User: The target is methyl-CpG-binding domain-containing protein 4 from Mesangiospermae.

Target sequence: MEKTKGKKRKSALVRSSIGAYAVQCEACLKWRLIDTEEEYEEIRCRFIEEPFVCSKKADVSCEDPTDIEYDATRTWAADRPNVPKTPKGFQRDLVLRKDFSKMDAYYITPTGKKVRALSEIAAYLSSNPDCKDLSPSDFNFTVPKIMADTIPAHIERKVSTSGSNKKRKKSGKGDE

Starting minibinder: SLEEAFLEYLRRVLEKLGMEIDIYRDDDGRLVVEIVIPPDSKFTEEEIERFARHQVEYVLGQDPRVIVRRQ

The two are predicted to dock like this:
Amino acid sequence: MEKTKGKKRKSALVRSSIGAYAVQCEACLKWRLIDTEEEYEEIRCRFIEEPFVCSKKADVSCEDPTDIEYDATRTWAADRPNVPKTPKGFQRDLVLRKDFSKMDAYYITPTGKKVRALSEIAAYLSSNPDCKDLSPSDFNFTVPKIMADTIPAHIERKVSTSGSNKKRKKSGKGDE
Amino acid sequence: SLEEAFLEYLRRVLEKLGMEIDIYRDDDGRLVVEIVIPPDSKFTEEEIERFARHQVEYVLGQDPRVIVRRQ
Repeated sequence: MEKTKGKKRKSALVRSSIGAYAVQCEACLKWRLIDTEEEYEEIRCRFIEEPFVCSKKADVSCEDPTDIEYDATRTWAADRPNVPKTPKGFQRDLVLRKDFSKMDAYYITPTGKKVRALSEIAAYLSSNPDCKDLSPSDFNFTVPKIMADTIPAHIERKVSTSGSNKKRKKSGKGDE
Repeated sequence: SLEEAFLEYLRRVLEKLGMEIDIYRDDDGRLVVEIVIPPDSKFTEEEIERFARHQVEYVLGQDPRVIVRRQ
């Protein structure tokens, strides 16, 4: 899904840049849209051990047409398998950098604190007795990789796949 | 390791699609993925190459050599 929301600097929380969730069927390679982040995370957290097939969606089979095609009409970000589910009470946000070079991951704690690293997670868990069943291993800051062939042309980055080293140093033209 | 688990996953997916797969490292340590598509497969060489390349690049962060042919 194209990322065009949040043009104005929202003052509250950094808004997640993800517009839609899709998973690829291991049997037919079709893409299926997943309705909610929670459902998507359930699939992702054991993706290697329990790969997705179309029949995991109710009333869907590999005979049904694909829900969505991979193409450059939207920006695609390829997620890593087996990233853990976001613990209850926390929110995990992914924010696309404005030059489309990568995403950044953040967690919002139950108290509303924004944390950016596992050391901050560890400190938060140590300070909060309600979280004693959680450990830093329940959190993961690994982000999806932006697929370069789906970055909008008007961004004008020197896509690294084409650049021998091109982006002329000195001037981060237009990416700022 | 994540790499070992992922490569086993990649092999299993492609084998379930009827492909013959060989995954190894060359003398320079670069990952090589060789895939043979059966003659009656509905998948094109381009689709399979794209799938395999994207999976390795995005999950492992490596630049693989992907070789696909139809039998």

Model: All structures and changes in binding discussed here come from prediction, not measurement.

User: In the binder's first helix, Tyr9 rests against the target's Phe47, Ile48 and Pro51. What does p.Tyr9Glu do?

Model: It gives a predicted loss, so the starting design remains the reference, our running best. The variant cannot be placed reliably on the target. Glutamate probably suits that nonpolar patch poorly, and its charge may repel the target's nearby Glu26.

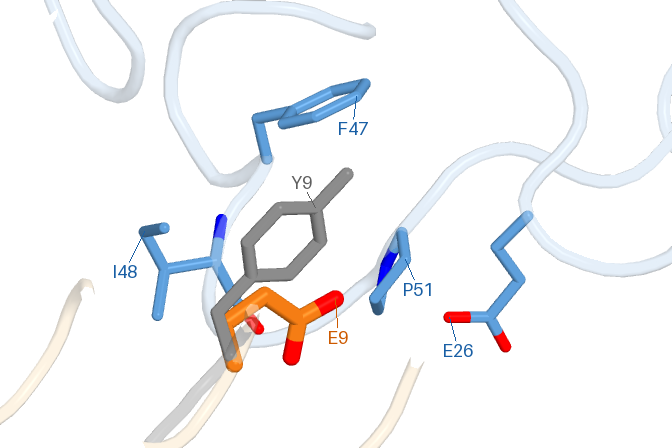
The p.Tyr9Glu swap on the earlier pose near Glu26, Phe47, Ile48 and Pro51, with the old side chain gray, the new one orange and target residues blue. In every panel, a dashed line is a polar contact in that particular model; some don't hold up in repeat predictions, and the text doesn't count them.

User: Gly61, in a binder loop, has no stable contact with the target. What about p.Gly61Trp?

Model: This swap is predicted to boost binding and joins the reference. Trp61 lies against the target's Arg80. Its broad ring likely supplies a packing surface that glycine lacks, and aromatic faces pair well with arginine.

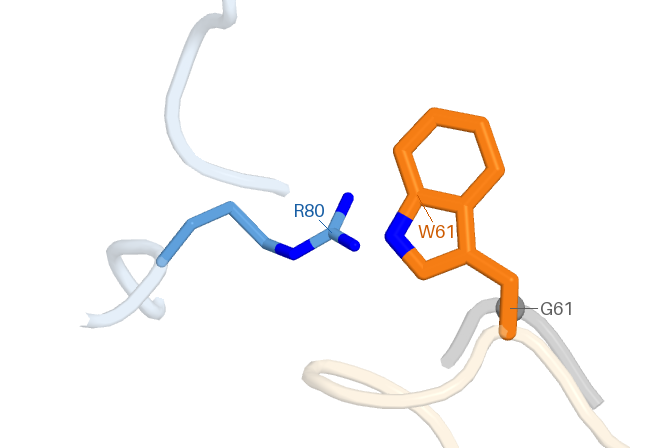
The p.Gly61Trp swap beside target Arg80.

User: Another binder loop residue, Phe43, packs against the target's Cys28 and Leu29. How does p.Phe43Val fare?

Model: The calculation strongly disfavors it, and Phe43 stays. No convincing binding arrangement emerges. Valine is hydrophobic too, but is probably too short to cover these residues as a ring does.

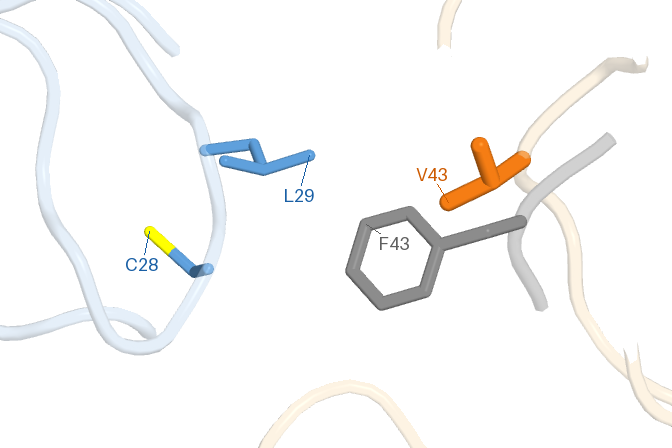
The p.Phe43Val swap with target Cys28 and Leu29.

User: In the binder's second helix, Phe51 meets the target's Gln24 and Leu29. And p.Phe51Tyr?

Model: That is a predicted gain, and Tyr51 is carried forward. It keeps the same partners, while binder Tyr58 gains a hydrogen bond to the backbone of target Ala148. A hydroxyl may suit the polar surroundings of Gln24, though the local contacts do not explain the gain.

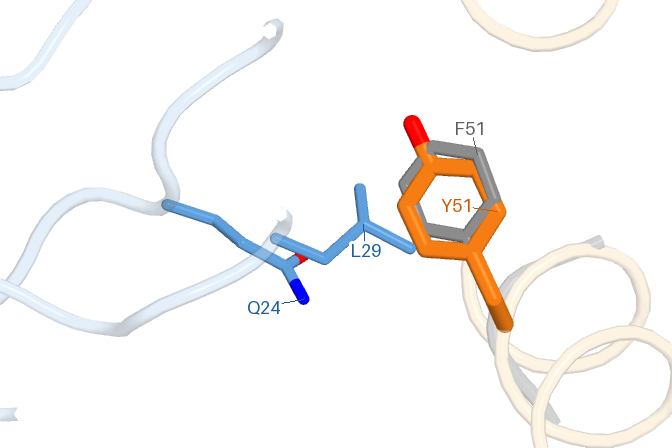
The p.Phe51Tyr swap with target Gln24 and Leu29.

User: One design combines p.Leu2Ile, p.Arg12Ile and p.Ile48Leu. In the first helix, Leu2 grazes target Ile48, Arg80 and Pro81, while Arg12 forms a salt bridge with Glu26 and a hydrogen bond to the target's Ile48 backbone. The binder's own Ile48, in the second helix, brushes Leu29. What happens?

Model: A large loss is predicted, so none is kept. Ile2 and Ile12 have no lasting target contact, and Leu48 still only brushes Leu29. The binder shifts, its Tyr58 trading Met147 for Asp79, and its Phe6 and Tyr9 losing Pro81 and Phe47 respectively. Losing arginine's polar bonds is a plausible cause, but the swaps cannot be separated.

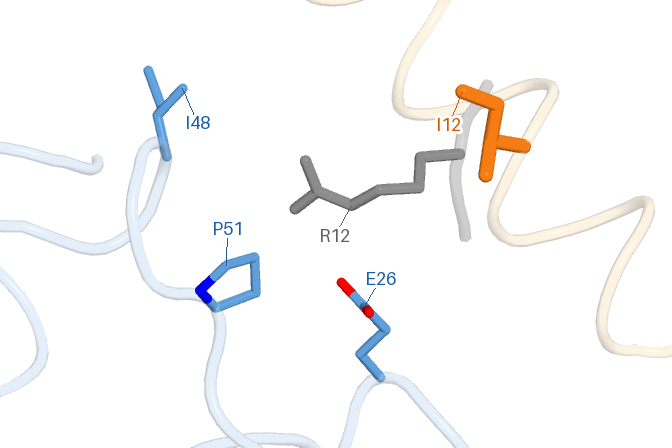
The p.Arg12Ile swap near target Glu26, Ile48 and Pro51.

User: In the second helix, Gln55 skims target Gln24. Tyr58 packs against Ala78, Lys145, Ile146 and Met147, besides bonding to the Ala148 backbone. What of p.Gln55His with p.Tyr58Phe?

Model: The pair is expected to hurt badly and is dropped. His55 skims Gln24 and Phe47. Phe58 retains most of the packing and bonds to Arg80 through its backbone, but loses Ile146 and the Ala148 bond. The binder moves, breaking its Arg12 salt bridge. The missing hydroxyl may matter, though His55 could equally be responsible.

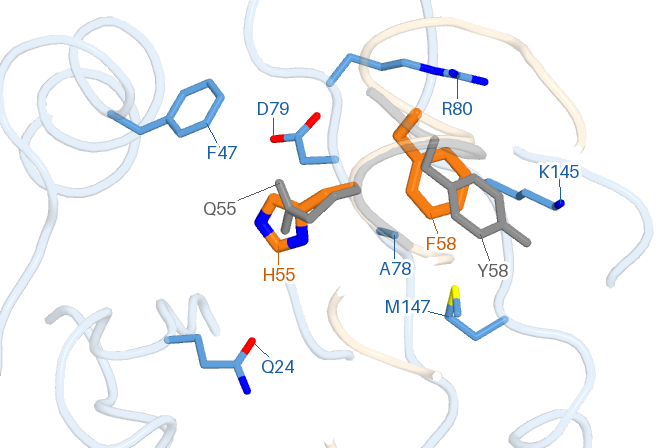
The p.Gln55His and p.Tyr58Phe swaps, with the old binder overlaid on the new pose, near target Gln24, Phe47, Ala78, Arg80, Lys145 and Met147.

User: Binder Arg12 holds Glu26 and the target's Ile48 backbone, while binder Ile48 lightly contacts Leu29. How do p.Arg12Lys and p.Ile48Tyr do together?

Model: They are predicted to diminish binding sharply, leaving the reference unchanged. The complex has no dependable modelled arrangement. Lysine keeps the charge but may not reproduce arginine's reach and hydrogen bonding, or the bulky tyrosine may disturb the binder's packing.

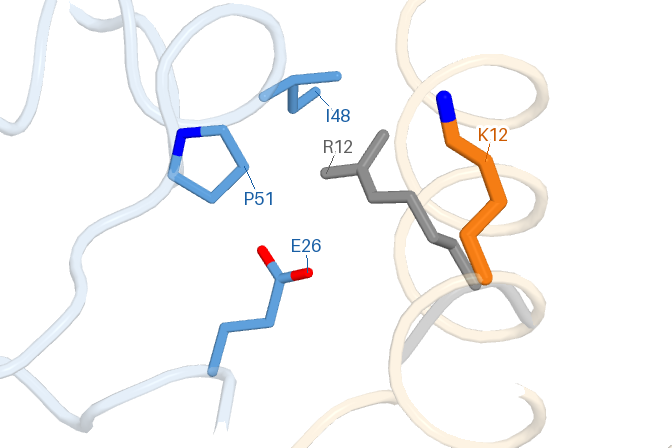
The p.Arg12Lys swap on the earlier pose, near target Glu26, Ile48 and Pro51.

User: Val13, in the first helix, touches target Glu26. His54, in the second, touches Tyr70 and Met147, and Trp61 now covers Arg80, Thr142 and Lys145. What about p.Val13Lys, p.His54Tyr and p.Trp61Glu?

Model: The predicted loss is large, and all are set aside. The binder docks differently. Lys13 adds a salt bridge and a backbone hydrogen bond with Glu26, and Tyr54 keeps histidine's partners, but Glu61 merely grazes Lys145. Given tryptophan's earlier benefit, its removal is a likely contributor.

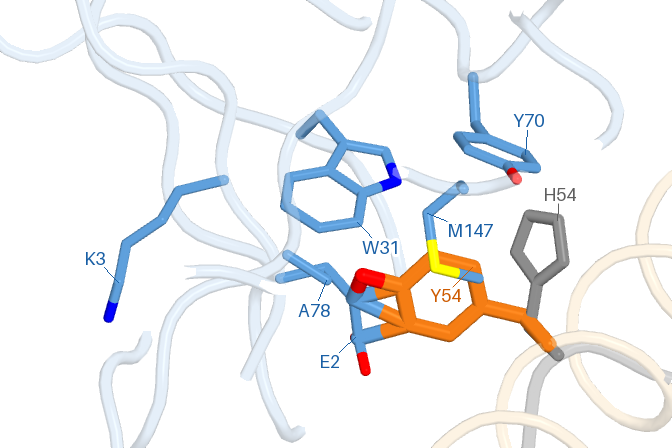
The p.His54Tyr swap, with the old binder overlaid on the new pose, near target Trp31, Tyr70, Ala78 and Met147.

User: Phe6, in the first helix, lies against target Ile48 and Pro81, while Glu46, in the second, has no regular target partner. What comes of p.Phe6Ile with p.Glu46Arg?

Model: The calculation favors this design, which becomes the reference. Ile6 touches only Pro81, and Arg46 still has no partner. Elsewhere, binder Leu2 reaches Asn82, His54 trades Tyr70 for Trp31, and Val59 shifts its packing from Pro81 to Arg80. A smaller residue at position 6 may let the helices settle better, but neither swap can be credited alone.

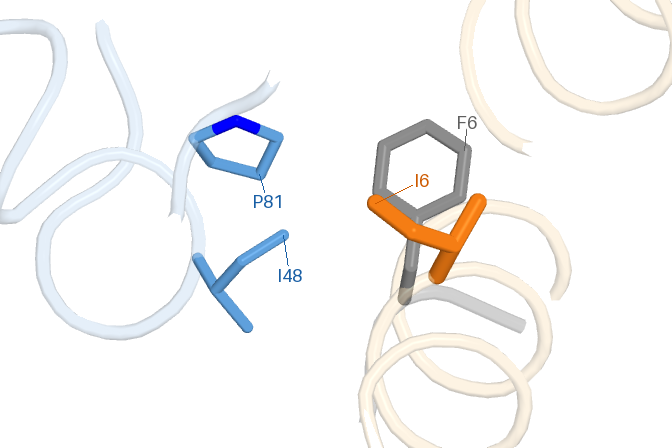
The p.Phe6Ile swap with target Ile48 and Pro81.

User: Binder Tyr9 currently contacts Glu26, Phe47 and Ile48 on the target, Phe43 contacts Cys28 and Leu29, and His54 contacts Trp31 and Met147. What about p.Tyr9Lys, p.Phe43Tyr and p.His54Val?

Model: Together they are expected to help, and all enter the reference. Lys9 forms a salt bridge with Glu26, Tyr43 keeps the ring's packing and adds a hydrogen bond to the Cys28 backbone, and Val54 retains Met147. Binder Ala5 gains target Ile48, while Ile6 loses Pro81, Leu17 loses Ala27 and Arg12 loses its backbone partner. The new polar bonds plausibly outweigh these losses, though each swap's share is unknown.

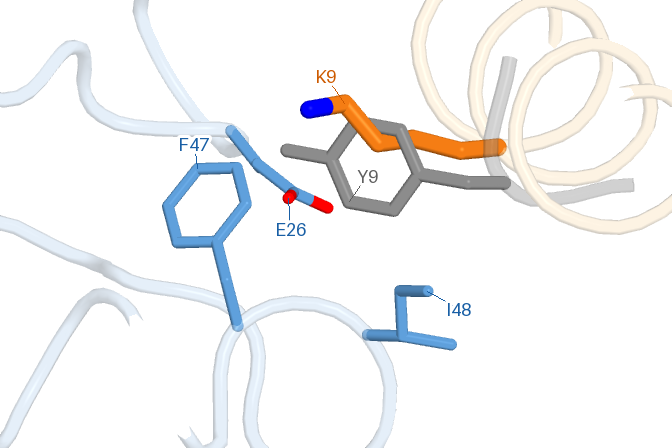
The p.Tyr9Lys swap with target Glu26, Phe47 and Ile48.

User: Ala5, in the first helix, now sits against target Ile48. What does p.Ala5Leu do?

Model: Predicted binding is essentially unchanged, so Ala5 stays. Leucine touches the same residue and finds no other, suggesting that extra bulk has little to fill here.

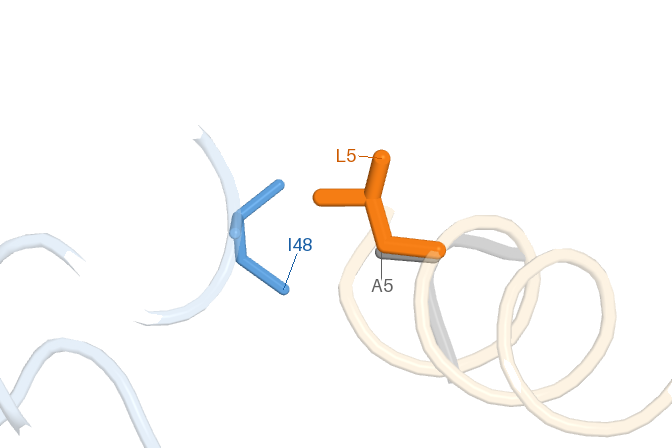
The p.Ala5Leu swap beside target Ile48.

User: Binder Arg12 pairs with Glu26, Arg46 has no stable contact, and Glu57, in the second helix, grazes target Lys145. How do p.Arg12Lys, p.Arg46Asn and p.Glu57Val fare?

Model: They are heavily disfavored by the calculation and are not adopted. Val57 packs against Lys145, but neither Lys12 nor Asn46 engages the target. As the binder shifts, its Tyr58 loses Ile146, Trp61 loses Thr142, and Leu60 loses a backbone hydrogen bond to Arg80. Suspicion again falls on replacing Arg12, although the other swaps may contribute.

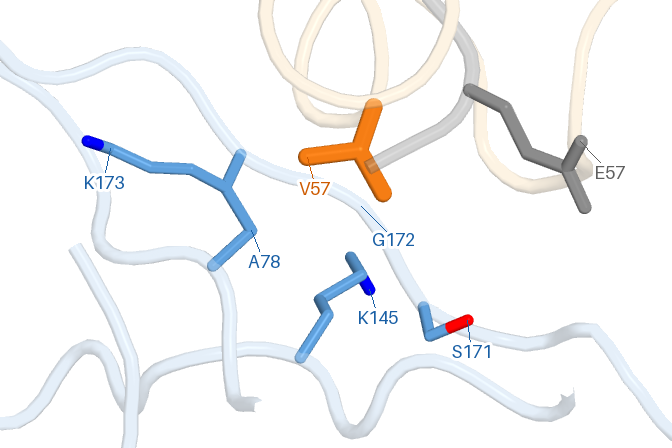
The p.Glu57Val swap near target Ala78 and Lys145.

User: Glu49, in the binder's second helix, makes no consistent target contact. And p.Glu49Lys?

Model: The calculation is about neutral, and the reference keeps Glu49. Lysine finds no steady partner either, which probably explains why reversing the charge matters so little.

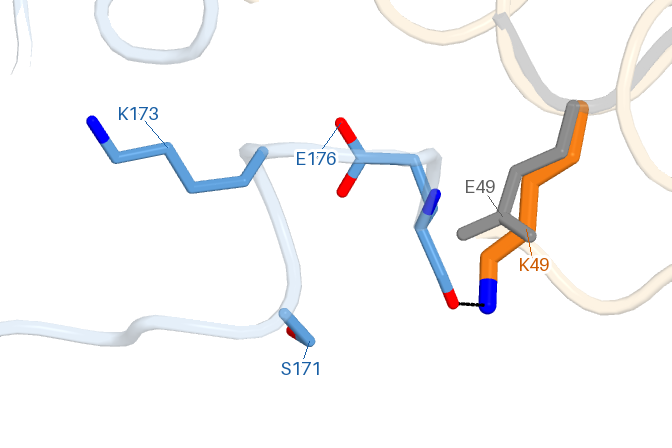
The p.Glu49Lys swap with target Ser171, Lys173 and Glu176.

User: Binder Leu2 now packs against Arg80 and Pro81, and Arg12 has its salt bridge to Glu26. What about p.Leu2Lys with p.Arg12Gln?

Model: That brings a large predicted loss, and both are discarded. Lys2 only brushes target Ile48, and Gln12 holds nothing steadily. In the shifted binder, Ile6 gains target Ile48, Lys9 bonds to the Phe47 backbone and Tyr58 reaches Ala78, but the Leu60 bond to Arg80 and the Trp61 contact with Thr142 disappear. Neutral glutamine cannot form the salt bridge, and lysine may be unwelcome beside Arg80. Either could be the cause.

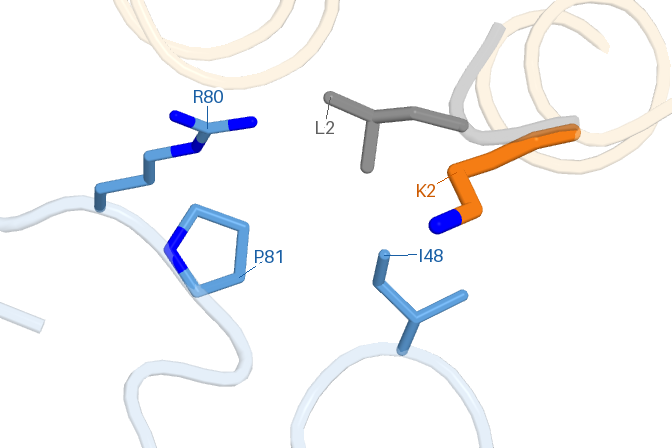
The p.Leu2Lys swap near target Ile48, Arg80 and Pro81.

User: Binder Tyr58 lies along Lys145, Ile146 and Met147 and bonds to the Ala148 backbone. What does p.Tyr58Asn do?

Model: It is predicted to diminish binding greatly, so tyrosine remains. Asn58 instead bonds to the Ala78 backbone and touches Asp79. The binder slides, gaining contacts that include a salt bridge from its Glu57 to Lys145, but its Leu2 and Val59 lose contacts with Arg80, and Ala5 leaves target Ile48. Asparagine is probably too small to fill this site.

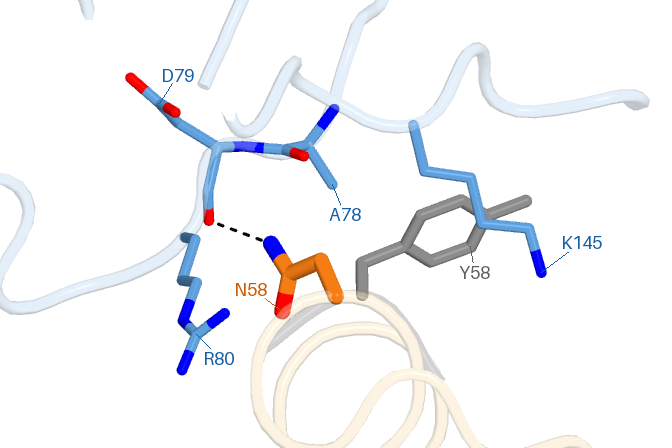
The p.Tyr58Asn swap, with the old binder overlaid on the new pose, near target Ala78, Asp79, Arg80 and Lys145.

User: Leu17, in the first helix, touches target Leu29, and Arg50, in the second, touches Tyr70. How about p.Leu17Tyr with p.Arg50Ile?

Model: These are expected to hurt considerably, and neither is retained. Both packing contacts survive, and Tyr17 adds a hydrogen bond to the Ala27 backbone, yet the binder shifts and its Leu60 loses the Arg80 bond. The larger ring might displace the binder, but the contacts do not clearly account for the loss.

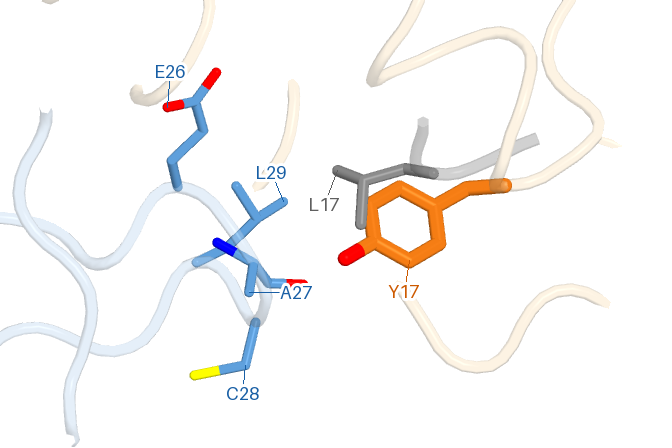
The p.Leu17Tyr swap with target Glu26, Ala27, Cys28 and Leu29.

User: With binder Tyr58 still against Lys145, Ile146 and Met147, and bonded to Ala148, what does p.Tyr58Arg do?

Model: It yields neither a clear predicted gain nor a loss, and Tyr58 stays. Arg58 packs against Phe47, Ala78 and Asp79, bonds to the Asp79 backbone, and uses its own backbone to bond to Arg80. Binder Lys9 and Arg50 gain bonds to the backbones of Phe47 and Tyr70 respectively, and Val54 reaches Tyr70, while Leu60 loses Arg80 and Trp61 loses Thr142. Unlike asparagine, arginine seems long enough to build an alternative set of contacts.

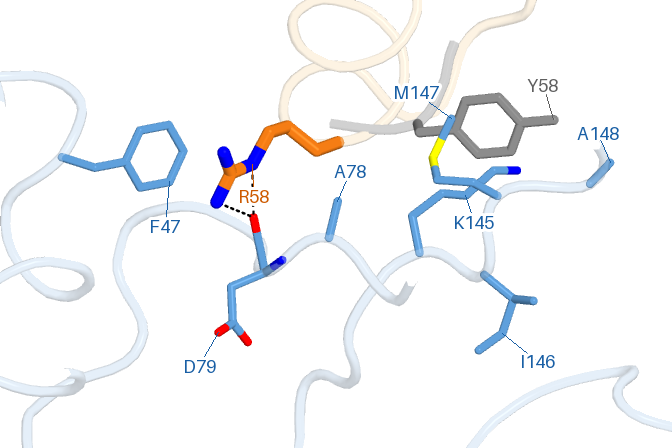
The p.Tyr58Arg swap near target Phe47, Ala78, Asp79, Lys145 and Met147.

User: Which design is best overall, and what does this target want from a binder?

Model: The best carries p.Phe6Ile, p.Tyr9Lys, p.Phe43Tyr, p.Glu46Arg, p.Phe51Tyr, p.His54Val and p.Gly61Trp. It shows a large predicted gain over the start, with a confidently modelled interface.

Final sequence: SLEEAILEKLRRVLEKLGMEIDIYRDDDGRLVVEIVIPPDSKYTEREIERYARVQVEYVLWQDPRVIVRRQ

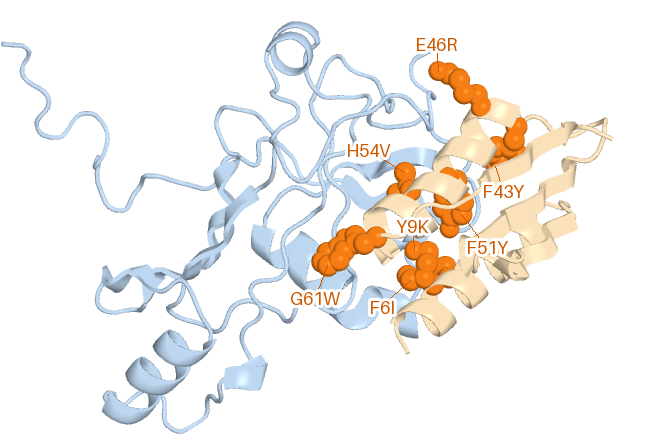
The final complex, with the target pale blue, the binder pale orange and side chains that differ from the start as orange spheres.

The predictions favor positive charge facing the target's Glu26, from binder Lys9 and Arg12. Every design replacing Arg12 is strongly disfavored, although each also contains other swaps. Around target Gln24, Cys28 and Leu29, they favor aromatic rings at binder positions 43 and 51, both tyrosine in the best design, alongside Leu17.

Binder position 58 appears to need a large side chain that can both pack and hydrogen-bond: tyrosine along target Lys145 to Ala148, or arginine near Asp79. Target Arg80 is best served by Trp61, with Leu2 packing nearby and backbone bonds from Val59 and Leu60. Small nonpolar residues suffice at binder positions 5 and 54.

The calculations argue against glutamate at position 9, short side chains at 43 or 58, and giving up Trp61. They also suggest that an added hydrogen bond or salt bridge is a poor bargain when the binder shifts and loses established contacts.